Q: The target is large ribosomal subunit protein uL24: MKKIRKGDRVVILSGNDKGRSGEVIKVNPGESKALVRGINMVKRHQRQTQKQEAGIISKEAPIHLSNLAIADPKDGKPTRVGFRMNADGGKVRFAKRSGELIDG

The starting nanobody is: QVQLQESGGGLVQAGGSLRLSCAASGSTFNFLIMGWYRQAPGKEREFVAGILWSRRASYADSVKGRFTISRDNAKNTVYLQMNSLKPEDTAVYYCAVTHYYRDGFLGRDQSAMDYWGQGTQVTVSS

This is the structural model for those sequences.
Amino acid sequence: MKKIRKGDRVVILSGNDKGRSGEVIKVNPGESKALVRGINMVKRHQRQTQKQEAGIISKEAPIHLSNLAIADPKDGKPTRVGFRMNADGGKVRFAKRSGELIDG
Amino acid sequence: QVQLQESGGGLVQAGGSLRLSCAASGSTFNFLIMGWYRQAPGKEREFVAGILWSRRASYADSVKGRFTISRDNAKNTVYLQMNSLKPEDTAVYYCAVTHYYRDGFLGRDQSAMDYWGQGTQVTVSS
């Protein structure tokens, strides 16, 4: 089971964005990287398309999963992720730090 | 580019109620923390209430039990329901938001707030 998924709120653990949080917008499990909205912003030259003008835009660049942690629902602090069985037999994620459920 | 627009301030009699709102624009994702601060004339700005994206809230002791903070993540808006108002609650109330995490922080550290509103006056008459 994946510990960090699209839609999760994560805290940045290192680098220029250390201490900031954001929403995971994409996960690339093969490269162990994710895009986090508003985090690790870089400039790109955008080619003209049917829907967009050519120019320079800011976009999220991938950040390695080792530099991310789930934000604990209790207080927003970084937490490790555990798994437990719910009453229906499905697995759910919980914050190991606080015991709070992560799923949402 | 993020702008905070506060509303709901005004004049109210002691014992009355007001509801403050603060809508954030210019951001496409929910802030980690949204909160309220206030500043009375001649005093330093002080924490009133803060709320996480998970809706866990924290309050200053002086307002606990009387004020309720809430947020609507779909509207990127934070509210402060102020009940049982006292003349001591008279102040300019500021909305503040951040994506920044800090230890022990549920909006209590104003230096960690990224964006501030212009403030709305709340006046409580005796």

A: Every structure and binding outcome here comes from computation rather than experiment.

Q: With each chain numbered sequentially, what does the binder mutation phenylalanine 31 to proline do?

A: Phe31, in CDR1, only grazes the target's Arg9. The design ranks higher and becomes the running best. Pro31 touches Arg9 just as lightly, so contacts don't explain the gain; proline may steady the loop.

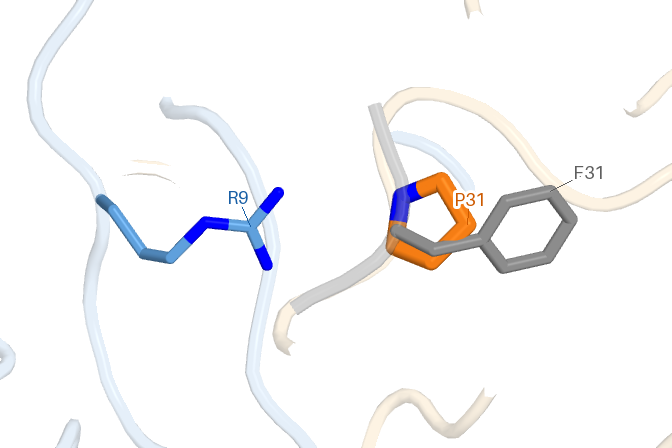
Phenylalanine 31 (gray) to proline (orange), beside the target's Arg9 (blue). Dashes in these pictures mark polar contacts in a single prediction; a bond that most other predictions lack is treated as absent in the text.

Q: What about tyrosine 101 to aspartate?

A: Tyr101, in CDR3, rests against the target's Val11, Gly19, Gly76, Lys77 and Pro78. Computed binding goes down sharply, and the mutation is dropped. No reliable pose emerges. A short, charged side chain probably cannot replace the ring on this largely nonpolar patch.

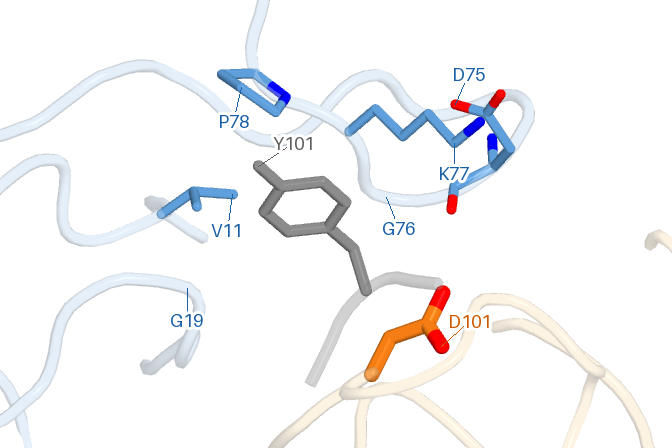
Tyrosine 101 to aspartate, with target Val11, Gly19, Lys77 and Pro78.

Q: And proline 31 to leucine with leucine 106 to serine?

A: Pro31 brushes the target's Arg9, and Leu106 in CDR3 brushes its Lys74. The pair ranks far below the running best. The binder cannot be placed confidently, and such faint contacts don't explain why. Either loop may change shape.

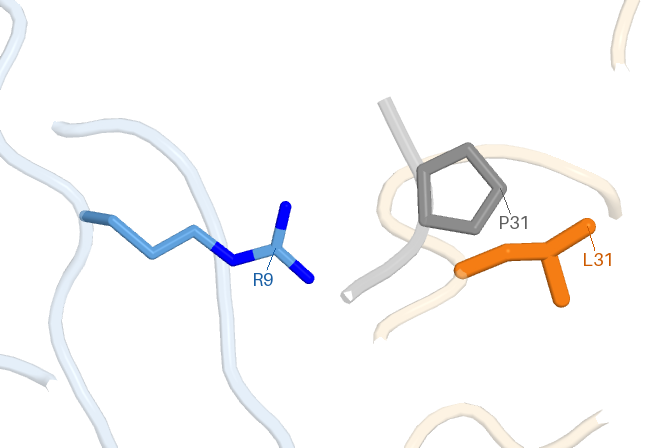
Proline 31 to leucine, near target Arg9.

Q: How do proline 31 to threonine and histidine 99 to alanine fare?

A: Pro31 makes little contact, while His99 in CDR3 leans on target Arg20 and hydrogen-bonds through its backbone to target Ser21. This design comes out behind in the prediction. Ala99 keeps the backbone pairing but loses the packing. Thr31 takes over Asn30's backbone bond to target Arg9, while binder Asn30 and Thr28 reach target Arg37 and Met41. Losing either the histidine ring or the proline could be responsible.

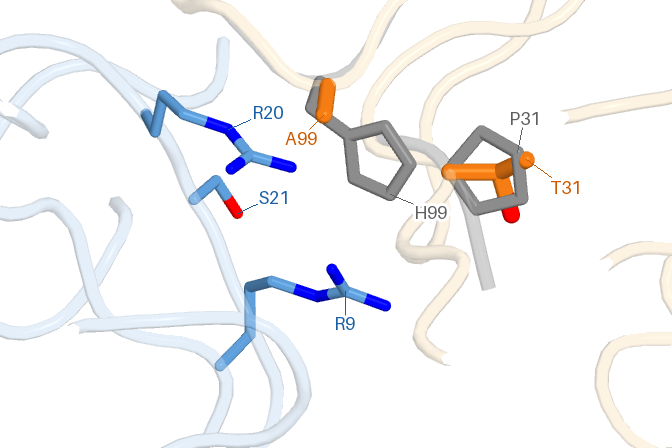
Histidine 99 to alanine and proline 31 to threonine, with target Arg9, Arg20 and Ser21.

Q: What happens with threonine 28 to phenylalanine and phenylalanine 105 to proline?

A: Neither Thr28 in CDR1 nor Phe105 in CDR3 touches the target consistently. The modelled interface improves, and both mutations join the running best. The new residues make no lasting contact either, so the benefit may lie in loop shape and cannot be assigned to one alone.

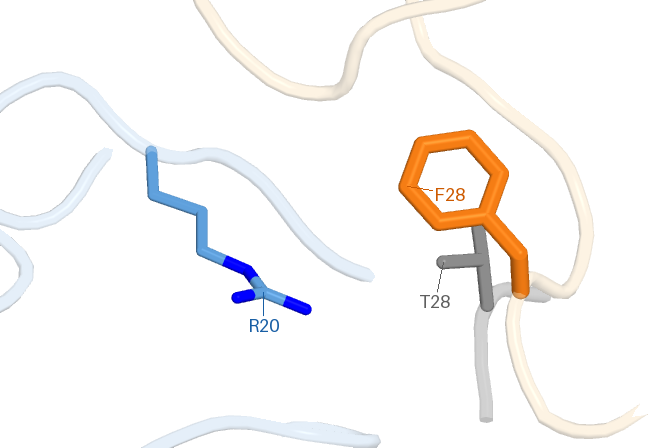
Threonine 28 to phenylalanine, with target Arg20.

Q: What about asparagine 30 to serine with proline 31 back to phenylalanine?

A: Asn30's backbone hydrogen-bonds to target Arg9, which Pro31 skims. The calculation disfavors this pair. Ser30 keeps that bond and adds another to Arg9, and binder Phe29 and Leu32 gain packing on target Gly38 and Ser21, while Tyr101 leaves target Gly76. Since proline helped on its own, its removal is the likelier cause.

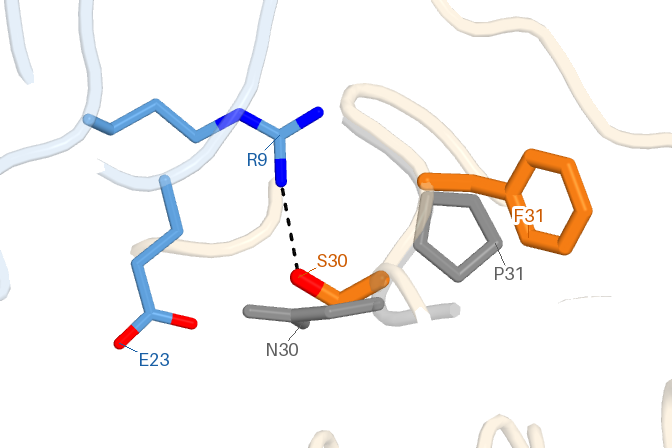
Asparagine 30 to serine and proline 31 to phenylalanine, with target Arg9 and Glu23.

Q: And leucine 52 to isoleucine?

A: Leu52, in CDR2, lies against target Asp75. Computed binding is about unchanged, so leucine stays. Ile52 makes the same contact, although binder Arg56 loses its bond to the backbone of target Lys74. A hydrophobic side chain of equal size apparently serves as well.

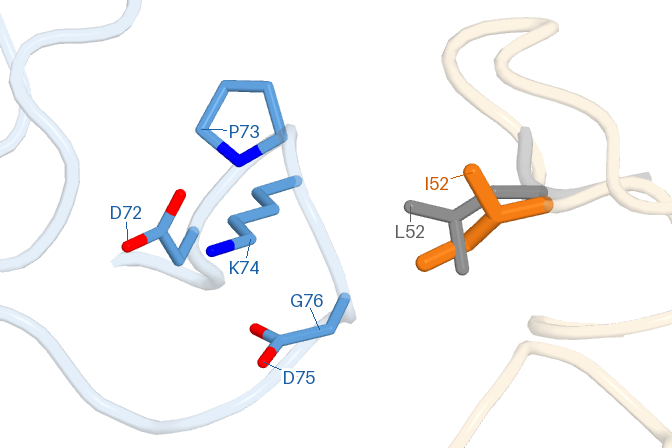
Leucine 52 to isoleucine, beside the target loop from Asp72 to Gly76.

Q: How about leucine 52 to alanine with leucine 106 to threonine?

A: In the running best, both leucines press against target Asp75. The design ranks far lower and has no dependable pose. Shrinking both probably removes support for that target loop, though their effects cannot be separated.

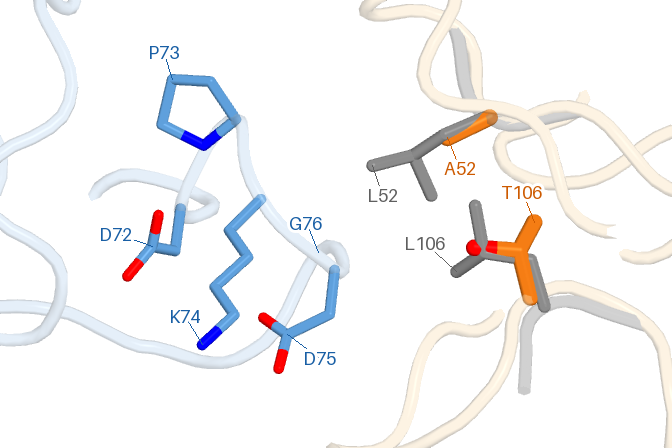
Leucine 52 to alanine and leucine 106 to threonine, overlaid on the earlier pose beside target Asp72 to Gly76.

Q: What do asparagine 30 to tryptophan and arginine 102 to glutamate do?

A: Asn30 bonds through its backbone to target Arg9, and Arg102 in CDR3 just reaches target Lys77. The calculation strongly disfavors the combination and settles on no clear pose. Tryptophan might crowd CDR1, or the charge reversal might disturb CDR3.

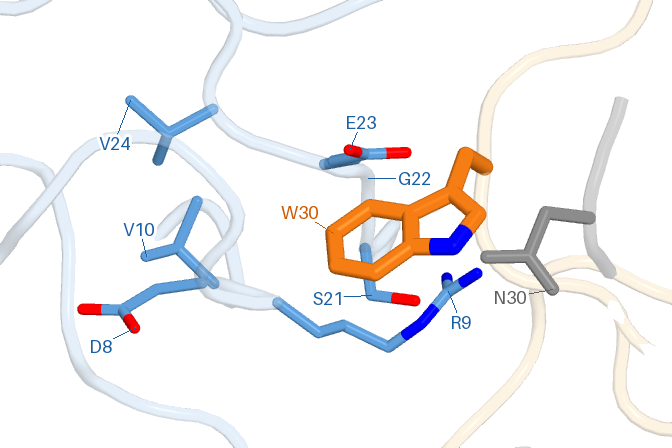
Asparagine 30 to tryptophan, overlaid on the earlier pose near target Arg9, Ser21, Gly22 and Glu23.

Q: And phenylalanine 29 to serine with asparagine 30 to serine?

A: Phe29 sits against target Arg37, beside Asn30's backbone bond to target Arg9. This design comes out ahead in the prediction and becomes the running best. The serines preserve both contacts, and binder Tyr101 gains a backbone pairing with target Gly19. Smaller CDR1 side chains may help CDR3 settle, but neither mutation is isolated.

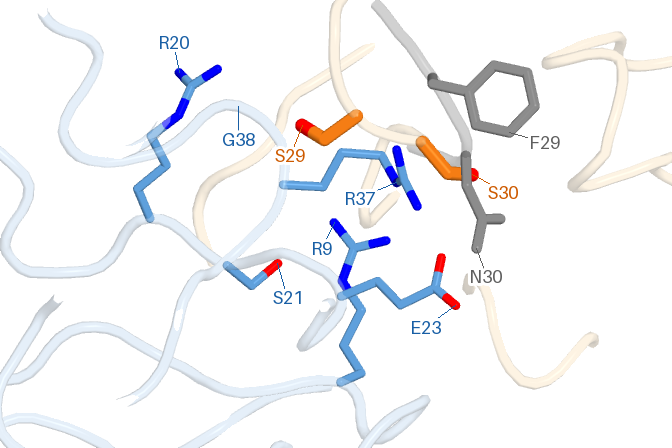
Phenylalanine 29 to serine and asparagine 30 to serine, with target Arg9, Glu23, Arg37 and Gly38.

Q: What about arginine 56 to methionine?

A: Arg56, in CDR2, lies along target Lys74, bonds to its backbone and forms a salt bridge with target Glu100. The design ranks about level, so arginine stays. Met56 merely grazes target Pro73 and Lys74. Arginine's polar contacts seem to add little, perhaps because water competes for them.

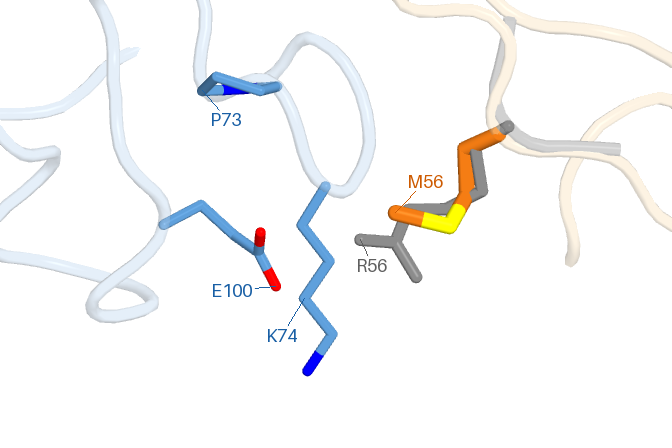
Arginine 56 to methionine, with target Pro73, Lys74 and Glu100.

Q: How do phenylalanine 28 to threonine and leucine 32 to phenylalanine fare?

A: In the running best's CDR1, Phe28 now covers target Gly38 and Met41, and Leu32 spans target Arg9 and Gly76. The modelled interface deteriorates greatly. Thr28 only skims target Arg37 and Gly38, and Phe32 trades Arg9 for target Ser21. Binder Trp53 shifts from target Asp72 to Gly76, and His99 leaves target Arg20. Lost packing at 28, added bulk at 32, or both could explain it.

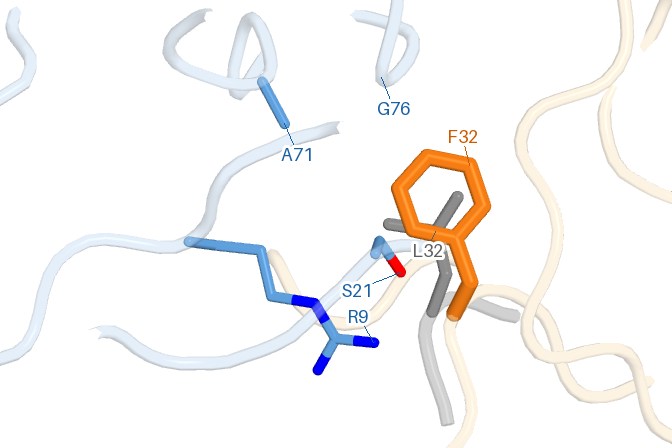
Leucine 32 to phenylalanine, with target Arg9, Ser21, Ala71 and Gly76.

Q: And proline 31 to tyrosine with arginine 56 to tyrosine?

A: Pro31 brushes target Arg9, while Arg56 engages target Lys74 and Glu100. Computed binding goes down. Tyr31 hardly touches Arg9, whereas Tyr56 packs against target Pro73, Lys74 and Glu100 and hydrogen-bonds to that glutamate. Binder Ser30 and Leu52 also gain contacts. Since position 56 tolerates methionine, losing the proline is a plausible cause.

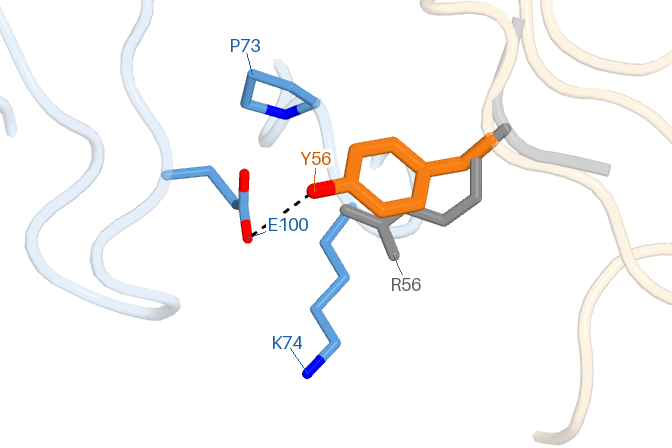
Arginine 56 to tyrosine, with target Pro73, Lys74 and Glu100.

Q: What does leucine 52 to asparagine do?

A: Leu52 rests on target Asp75. The design comes out far behind in the prediction. Asn52 instead hydrogen-bonds to the target backbone at Pro73 and Lys74, binder Ser29 does so at Glu23 and Arg37, and Trp53 reaches target Gly76. These gains apparently cannot replace hydrophobic packing, perhaps because burying an amide means stripping away its water.

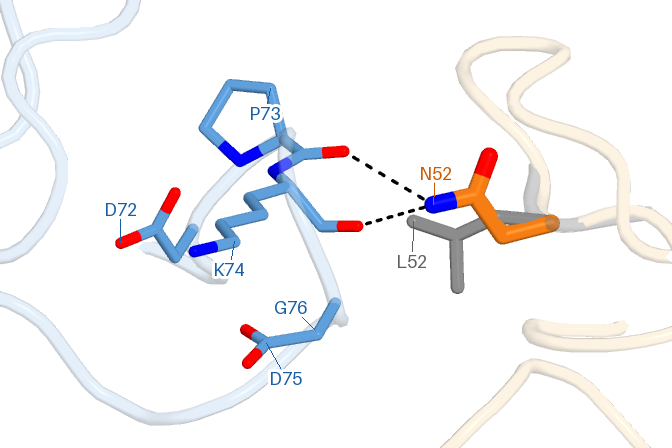
Leucine 52 to asparagine, beside target Asp72 to Gly76.

Q: What about tyrosine 100 to leucine?

A: The binder's Tyr100, in CDR3, lies over target Gly19 and Arg20. Computed binding falls steeply. Leu100 touches both, but binder His99 loses Arg20 and Leu32 loses target Gly76. Binder Asp114 gains a salt bridge to Arg20, and Ser29 a bond to target Arg37. A flat ring may seat this region better than a branched chain.

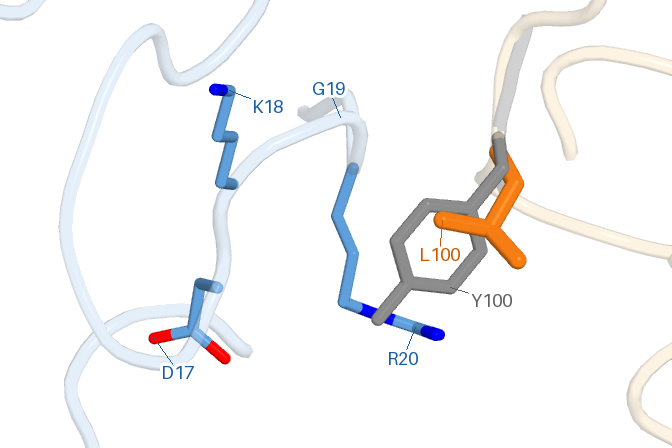
Tyrosine 100 to leucine, with target Asp17, Lys18, Gly19 and Arg20.

Q: And proline 31 to glutamine with leucine 32 to glutamine?

A: Pro31 grazes target Arg9, and Leu32 nestles against that arginine and target Gly76. The pair is heavily disfavored by the calculation, with no convincing placement. A looser loop, lost hydrophobic packing or both may be the cause.

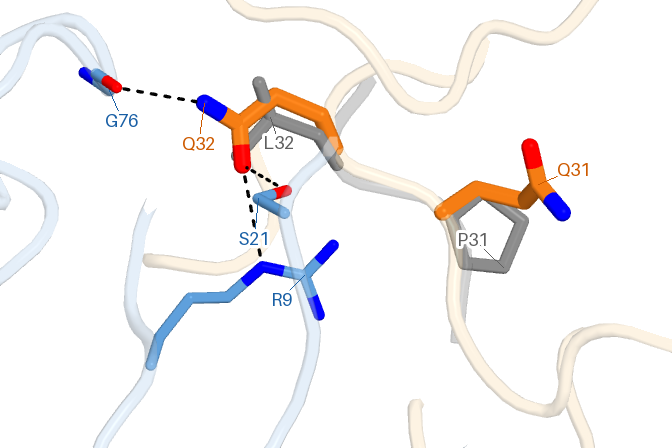
Leucine 32 to glutamine and proline 31 to glutamine, with target Arg9, Ser21 and Gly76.

Q: How about leucine 52 to threonine with histidine 99 to valine?

A: Leu52 contacts target Asp75, and His99 contacts target Arg20 and pairs with the backbone of target Ser21. This design ranks far lower, and its pose is uncertain. Both contact regions may be weakened, consistent with the earlier losses involving smaller or more polar residues at 52 and alanine at 99.

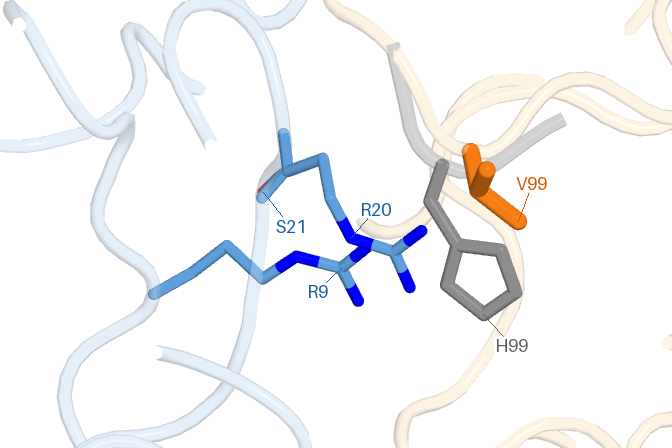
Histidine 99 to valine, with target Arg9, Arg20 and Ser21.

Q: What happens with phenylalanine 28 to asparagine and leucine 32 to glutamate?

A: Phe28 meets target Gly38 and Met41, and Leu32 meets target Arg9 and Gly76. The modelled interface deteriorates severely. Asn28 moves to target Arg37, while Glu32 forms a salt bridge with Arg9 and a hydrogen bond to target Ser21. Binder Trp53, however, loses target Ala71, Asp72 and Pro73, suggesting that the polar contacts come at the expense of more valuable packing.

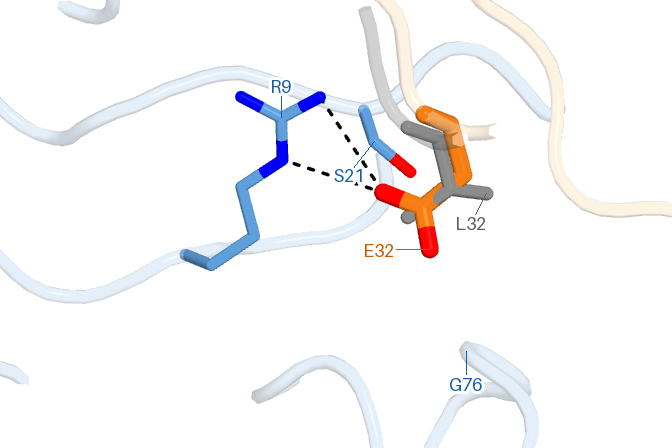
Leucine 32 to glutamate, with target Arg9, Ser21 and Gly76.

Q: And phenylalanine 28 to tyrosine?

A: Phe28 lies on target Gly38 and Met41. The prediction is essentially a tie, so phenylalanine stays. Tyr28 leans on target Arg37 instead, suggesting that a ring here has more than one acceptable resting place.

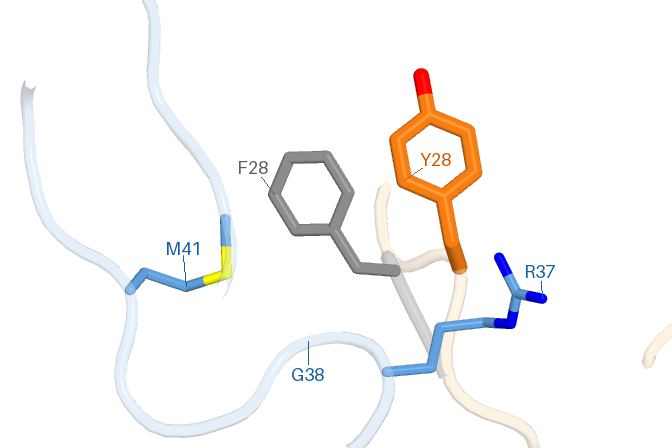
Phenylalanine 28 to tyrosine, with target Arg37, Gly38 and Met41.

Q: Which design is best overall?

A: It carries threonine 28 to phenylalanine, phenylalanine 29 to serine, asparagine 30 to serine, phenylalanine 31 to proline and phenylalanine 105 to proline. It ranks far higher than the start, with moderate confidence in its predicted interface.

Its sequence is: QVQLQESGGGLVQAGGSLRLSCAASGSFSSPLIMGWYRQAPGKEREFVAGILWSRRASYADSVKGRFTISRDNAKNTVYLQMNSLKPEDTAVYYCAVTHYYRDGPLGRDQSAMDYWGQGTQVTVSS

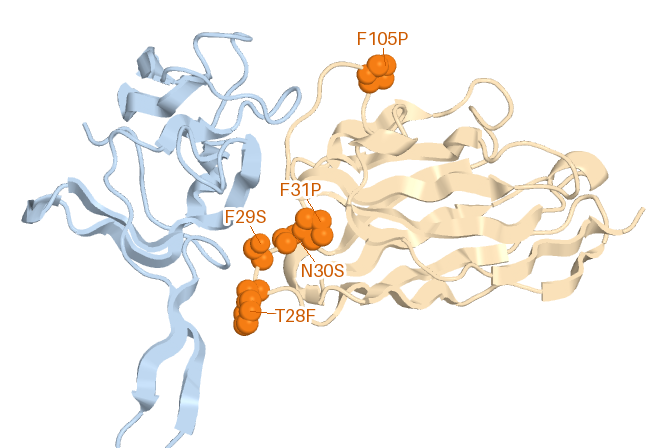
The whole final complex, with the target pale blue, the binder pale orange and side chains that differ from the start as orange spheres.

Q: What does this target want from a binder?

A: The predictions favor rings in CDR3. Binder Tyr100 covers target Gly19 and Arg20, and Tyr101 covers target Val11, Gly19, Lys77 and Pro78; the single replacement tried at each is very costly. His99 and Tyr101 also pair with the target backbone at Ser21 and Gly19.

In CDR2, they favor leucine or isoleucine at 52 against target Asp75. Binder Trp53 and Ser54 hold the same target loop around Pro73, though neither is tested by mutation, while position 56 can give up its salt bridge.

In CDR1, they favor proline at 31, the serine pair at 29 and 30, and an aromatic ring at 28. Leucine at 32, against target Arg9 and Gly76, looks worth keeping, although it, like His99, is only ever changed alongside another residue.

The main thing to avoid is trading hydrophobic packing for polar contacts. Despite this site's many charged residues, the designs that gain hydrogen bonds at 52 or a salt bridge at 32 come out far behind in the prediction.